Student: What surface of the target does the binder cover?

Tutor: A patch of strands and loops on a Rieske domain-containing protein from Sphingomonadales, with hydrophobic side chains in the middle and polar ones around the rim. Every structure and binding outcome here is a prediction from modeled complexes, not a measurement.

Student: The target sequence is: MSDWVAAAPLDQLQRKKKLVVQVNGEDVLVCLFEGEVYAMADLCVHKHKRLSKGLIFQGKMICPGHQWAFDLKTGWEQQWSRCQPVYDTRVVDGTVEIFPVPRIIDSNPEGCAVQVG

The starting binder, a 68-residue minibinder, is: GPYDYKSMNDKQLRKFGMFLFSKIVKNQDDPRLYDYYMRIALAVYRYIKEIGKKELTREFKQAIDQLQ

Predicted starting complex, target first:
Amino acid sequence: MSDWVAAAPLDQLQRKKKLVVQVNGEDVLVCLFEGEVYAMADLCVHKHKRLSKGLIFQGKMICPGHQWAFDLKTGWEQQWSRCQPVYDTRVVDGTVEIFPVPRIIDSNPEGCAVQVG
Amino acid sequence: GPYDYKSMNDKQLRKFGMFLFSKIVKNQDDPRLYDYYMRIALAVYRYIKEIGKKELTREFKQAIDQLQ
Repeated sequence: MSDWVAAAPLDQLQRKKKLVVQVNGEDVLVCLFEGEVYAMADLCVHKHKRLSKGLIFQGKMICPGHQWAFDLKTGWEQQWSRCQPVYDTRVVDGTVEIFPVPRIIDSNPEGCAVQVG
Repeated sequence: GPYDYKSMNDKQLRKFGMFLFSKIVKNQDDPRLYDYYMRIALAVYRYIKEIGKKELTREFKQAIDQLQ
């Protein structure tokens, strides 16, 4: 069982809204949206643009490349039926923590699946 | 402007918002295109706020605030 990784102070995330942290050798975008913390791989699965340079609209992270937009909760991109890896998050004593194995979404009705590492 | 957003329903406005914000983030390093799409997004925001579209207004504001 993997231990949760300390990623950032919550107050830093509240100020910056988006942060990039290293988790198991991967750049992970951590963001705050409508009071909830989300985490996903920073490199877009399509053309490897940085989602941290993107924008959240309607609960989706818009990639700065080619109008790909990934659901914050599931990582699903509906137009192309592709999935961005997503990570579970929690807040403990004012610290944002990330579970370092990406969440499996095999049963996601949008069709996303994230490989178990 | 070149877009008739005042004739759009909510579903069309959400799709238009996705288009506009996608163009804005794509063109972050081109001030001319960034300003062009940002001005349209701000015009849509003011319009939907004026006509009382509360959910759309919140969605647009949240996106605009990320760019401020």

How do they meet?

Tutor: The binder's helices 1 and 3 lie across target L55 and F57, reaching toward target Q67 on one side and E34 on the other. Each step changes the baseline, the best design so far, and is compared with it.

Student: Judge G to R at position 17 of the binder: does binding drop?

Tutor: Yes, it is predicted to drop sharply. Binder G17, in helix 1, only grazes target F57, and the arginine variant has no dependable placement on the target. A long, charged side chain probably finds too little room beside that ring.

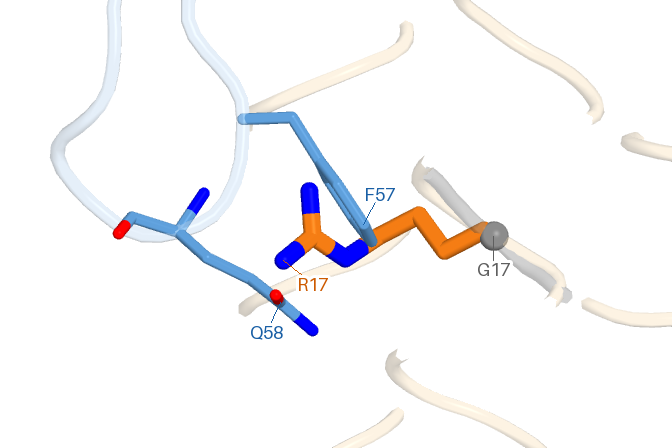
G to R at position 17, overlaid on the baseline pose near target F57 and Q58, with the old side chain gray, the new orange and target residues blue. The close-ups each come from a single predicted structure, whose polar contacts are dashed; the text follows the consensus of the predictions, so the two can differ.

Student: True or false: with F to M at position 21 and A to M at position 63, the binder no longer binds as well.

Tutor: True, predicted binding is far weaker. Binder F21 in helix 1 rests against target L55 and F57, and binder A63 in helix 3 against L55. The variant's pose is uncertain. Losing a flat ring or crowding a small site could each be responsible.

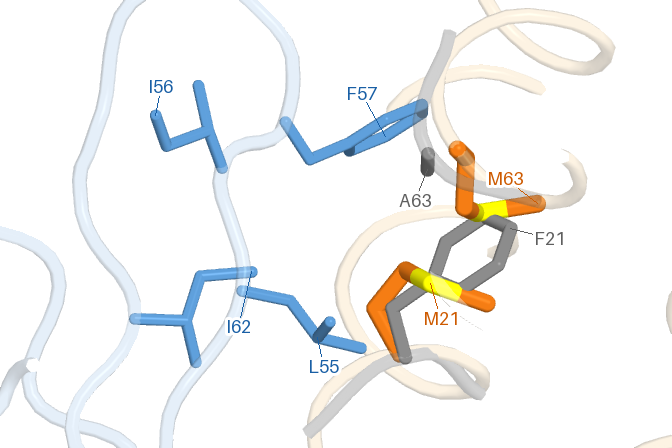
F to M at position 21 and A to M at position 63, with target L55, I56, F57 and I62.

Student: Does Q to N at position 66 weaken the interaction?

Tutor: Yes, greatly, in the model. Binder Q66 in helix 3 lies along target L55 and I56 and hydrogen-bonds to the I56 backbone. Asparagine keeps the amide but is a carbon shorter, so it may fall short of that backbone. No reliable complex emerges.

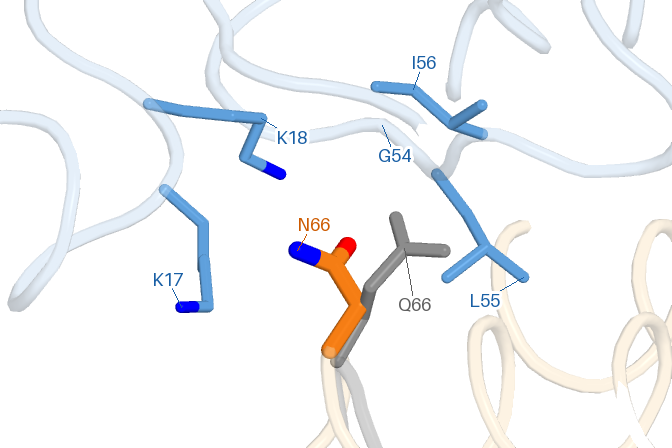
Q to N at position 66, with target G54, L55 and I56.

Student: Characterise the effect of F to K at position 60 with Q to M at position 62.

Tutor: Very unfavourable: predicted binding suffers badly. In helix 3, binder F60 meets target F57, while binder Q62 touches target F33 and hydrogen-bonds to E34. Lysine puts charge where a ring was, and methionine cannot donate that hydrogen bond. The pose becomes doubtful, and either change could be why.

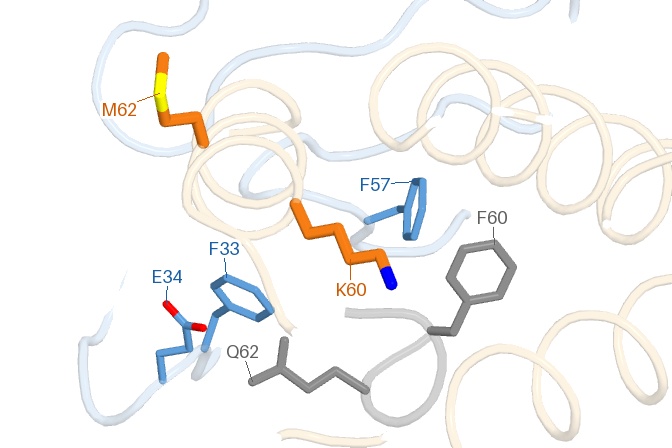
F to K at position 60 and Q to M at position 62, overlaid on the baseline pose near target F33, E34 and F57.

Student: Does the binder bind better with F to H at position 21?

Tutor: No, the prediction is far worse, with no settled pose. Histidine is still a ring, but smaller and more polar, so it probably covers target L55 and F57 poorly compared with phenylalanine.

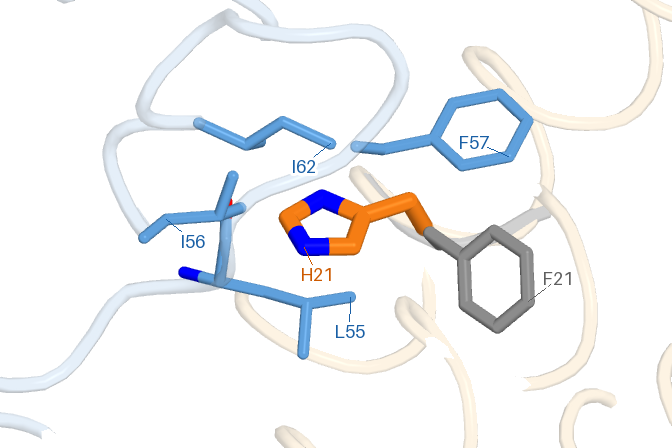
F to H at position 21, overlaid on the baseline pose near target L55, F57 and I62.

Student: Could F to H at position 21, paired with F to G at position 60, boost binding?

Tutor: No, it is predicted to reduce binding severely. Both binder phenylalanines that meet target F57 are gone, and the model cannot place the binder with assurance. Histidine alone already fares badly, so glycine's share is unknown.

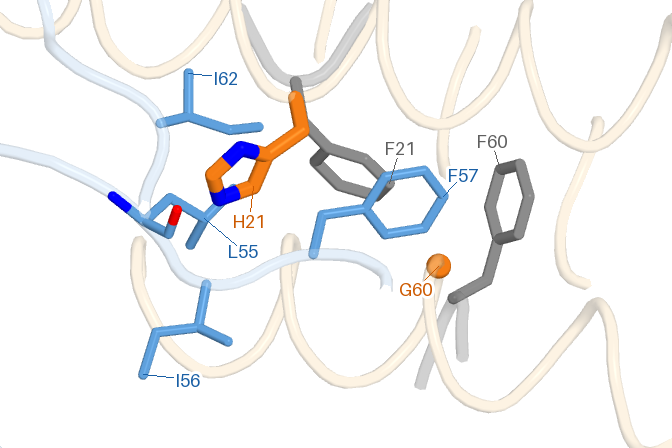
F to H at position 21 and F to G at position 60, overlaid on the baseline pose near target L55, F57 and I62.

Student: Judge F to Y at position 21: does binding drop?

Tutor: Yes, predicted binding drops, though less than with histidine. Tyrosine keeps the ring that meets target L55 and F57, yet its pose is also unreliable. Its hydroxyl may be awkward to bury among hydrophobic neighbours.

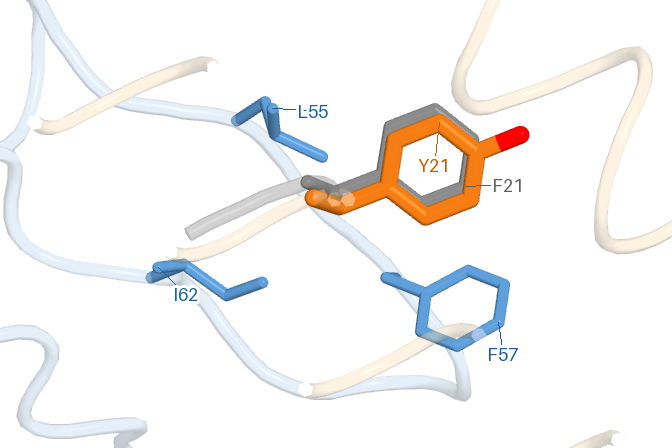
F to Y at position 21, with target L55, F57 and I62.

Student: True or false: with A to Y at position 63, the binder holds the target less well.

Tutor: True, much less well by prediction. Binder A63 offers only a methyl group to target L55. A bulky ring there might push helix 3 away, though the variant's placement is too uncertain to show it.

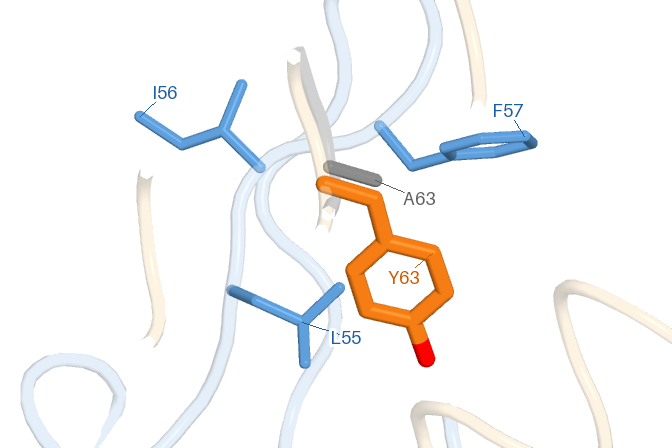
A to Y at position 63, with target L55, I56 and F57.

Student: Does A to P at position 63 weaken the interaction?

Tutor: Yes, it is expected to, though less than tyrosine. No trustworthy pose shows whether the contact with target L55 survives. Proline is compact but lacks the backbone NH a helix needs, so it may distort helix 3.

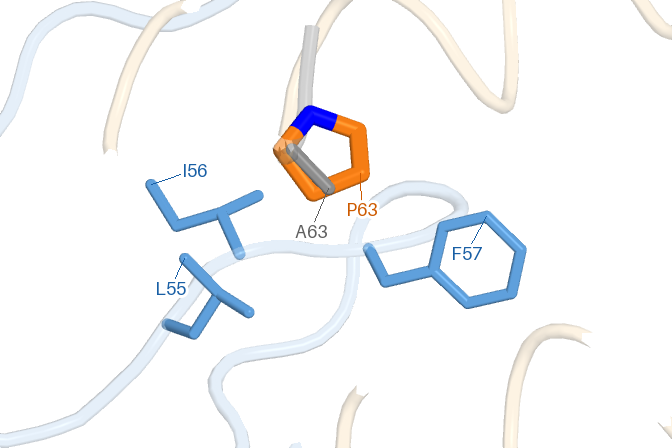
A to P at position 63, with target L55, I56 and F57.

Student: Characterise the effect of S to D at position 22.

Tutor: Unfavourable: modeled binding suffers. Binder S22 in helix 1 sits against target Q67, and with aspartate the pose is unresolved. A larger, charged group may be costly to tuck in there.

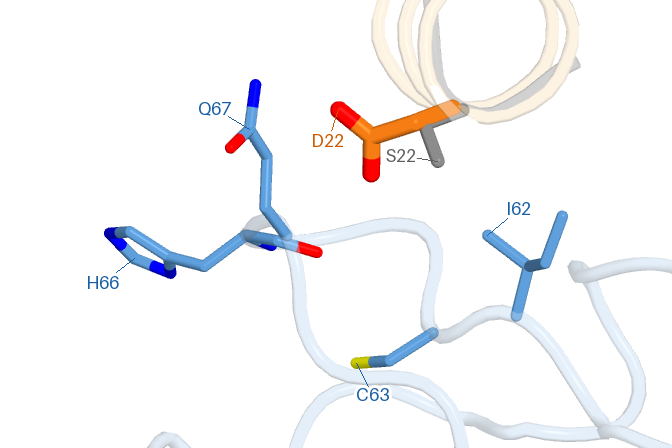
S to D at position 22, with target I62, H66 and Q67.

Student: Does the binder bind better with Q to Y at position 66?

Tutor: No, far worse in the prediction, and without a convincing pose. Tyrosine removes the amide that bonds to the target I56 backbone. Together with asparagine, this suggests that both glutamine's reach and its polar tip matter.

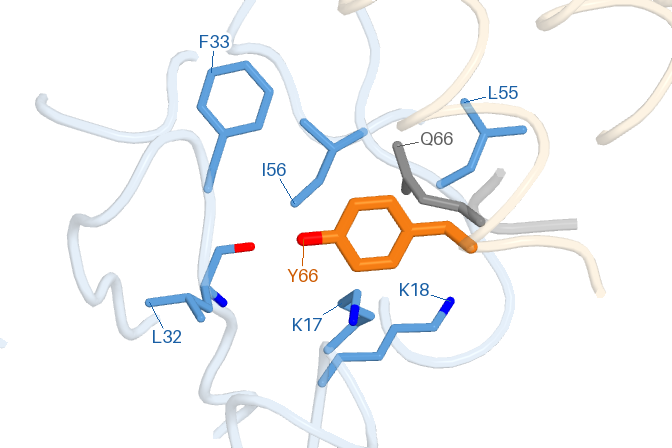
Q to Y at position 66, with target F33, L55 and I56.

Student: Could G to N at position 17 boost binding?

Tutor: No, it is expected to cut binding sharply, and the binder's position becomes unclear. Asparagine is neutral and smaller than arginine, so charge alone cannot explain both results. Tight space beside target F57 would fit both.

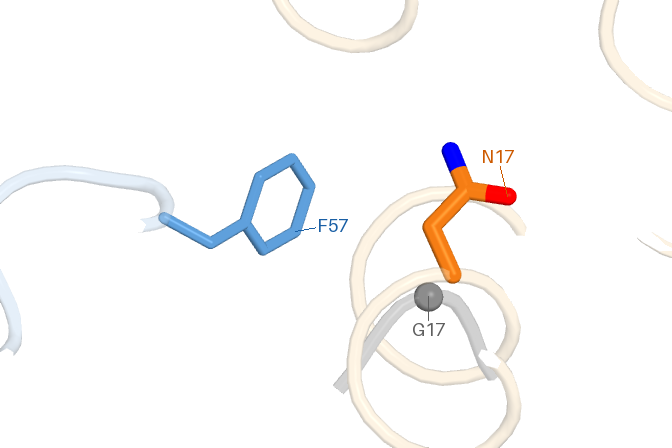
G to N at position 17, with target F57.

Student: Judge S to A at position 22 with Y to F at position 34: does binding drop?

Tutor: No, predicted binding climbs, and this variant becomes the baseline. Binder A22 keeps serine's contact with target Q67, while binder position 34, in helix 2, has no lasting target contact either way. Each change removes a hydroxyl. Alanine might steady helix 1, or phenylalanine might improve the binder's own packing, but neither can take the credit alone.

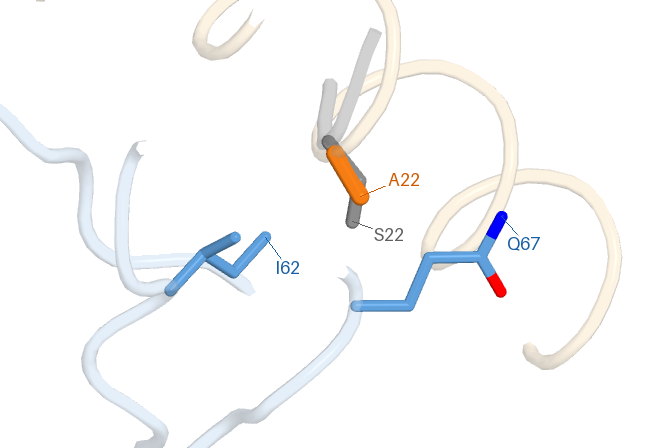
S to A at position 22, with target I62 and Q67.

Student: True or false: with V to Y at position 25, the binder falls behind the new baseline.

Tutor: True, its predicted binding is much poorer. Binder V25 in helix 1 nestles against target G54, L55 and P64. Tyrosine is probably too large for that spot, and its complex cannot be pinned down.

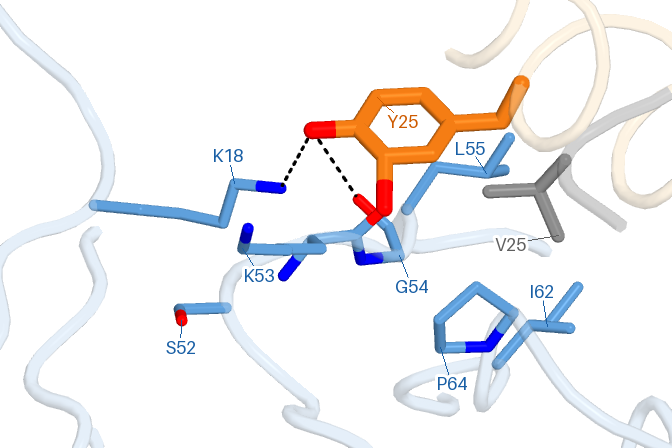
V to Y at position 25, with target G54, L55 and P64.

Student: Does R to K at position 32 weaken the interaction?

Tutor: No, the modeled interaction tightens, and the lysine is carried forward. Binder position 32 lies in helix 2, and neither side chain stays in touch with the target. Both are positively charged, and the contacts do not explain the gain.

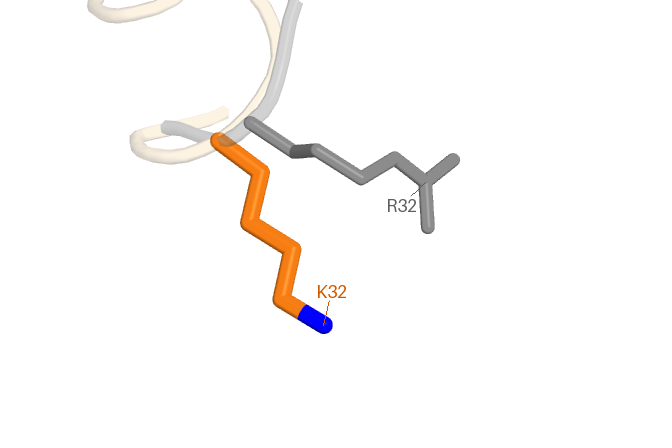
R to K at position 32, with no target residue close enough to draw.

Student: Characterise the effect of I to L at position 48.

Tutor: Favourable: predicted binding improves, so leucine joins the baseline. This helix 2 position also makes no regular target contact, before or after. Leucine generally suits helices better than isoleucine, so it may support the fold, but that is only an inference.

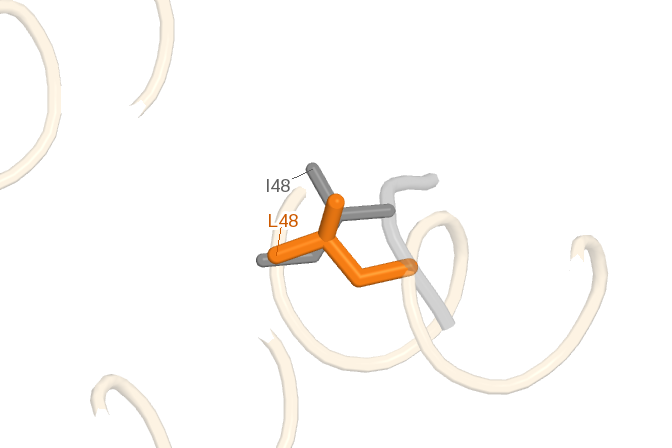
I to L at position 48, with no target residue close enough to draw.

Student: On this baseline, does the binder bind better with Q to Y at position 66?

Tutor: No, the prediction is again far worse, with the pose in doubt. The changes elsewhere apparently cannot make up for replacing the glutamine that lies along target L55 and bonds to the I56 backbone.

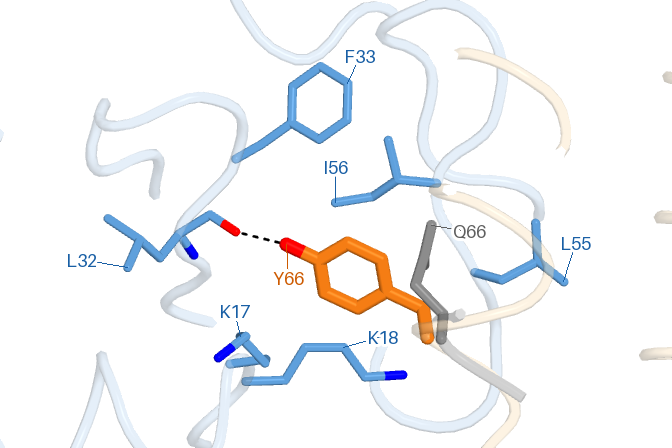
Q to Y at position 66 on the updated baseline, with target F33, L55 and I56.

Student: Could K to L at position 26 boost binding?

Tutor: No, it is predicted to reduce binding. In this baseline, binder K26 in helix 1 leans on target Q67. Leucine loses that contact and only brushes target P64 and G65. Lysine's longer, flexible chain seems better suited to this polar edge.

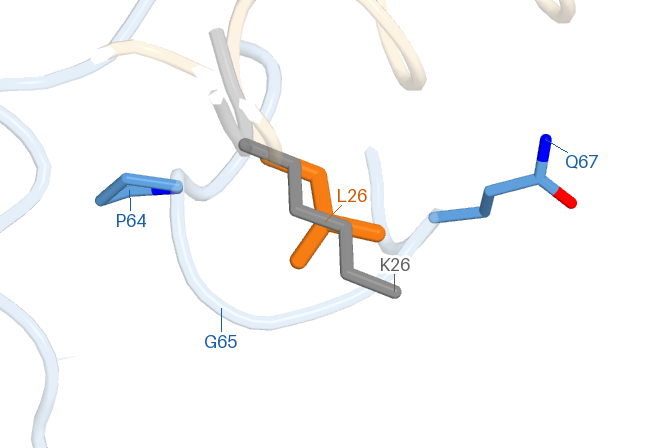
K to L at position 26, with target P64, G65 and Q67.

Student: Which design comes out best overall?

Tutor: The one carrying S to A at position 22, R to K at position 32, Y to F at position 34 and I to L at position 48. It is predicted to bind far better than the start, with a confidently modeled interface. Its sequence is: GPYDYKSMNDKQLRKFGMFLFAKIVKNQDDPKLFDYYMRIALAVYRYLKEIGKKELTREFKQAIDQLQ

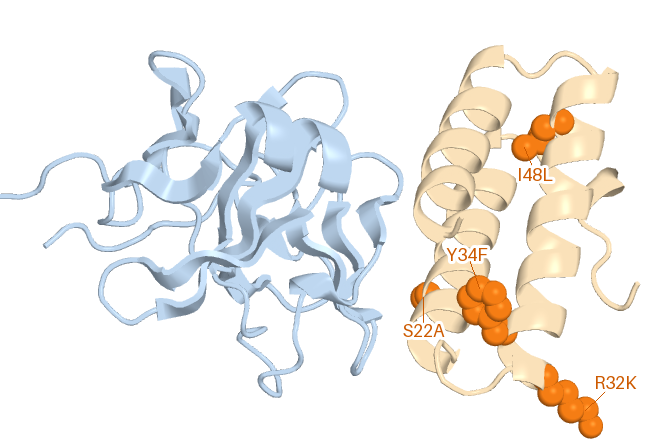
The whole final complex, with the target pale blue, the binder pale orange and side chains that differ from the start as orange spheres.

Student: So what does this target want from a binder?

Tutor: The predictions favor hydrophobic cover for target L55 and F57, supplied by binder M18, F21, V25, F60 and L67. They prefer phenylalanine to the more polar rings at position 21. Nearby, they favor small residues: glycine at 17, alanine at 22 and 63, and valine at 25.

At the rim, they favor glutamine at binder position 66 for the target I56 backbone, and lysine at 26 beside target Q67. Binder Q62 and R58 pair with target E34, binder R14 and E59 meet target Q58, and binder Q28 bonds to the target K53 backbone, though none of these is tested alone.

They argue against bulk at binder positions 17, 25 and 63, proline at 63, aspartate at 22, and shortening or replacing the amide side chain at 66. The favored design keeps the contact face nearly intact, with modest changes mostly in helix 2 behind it.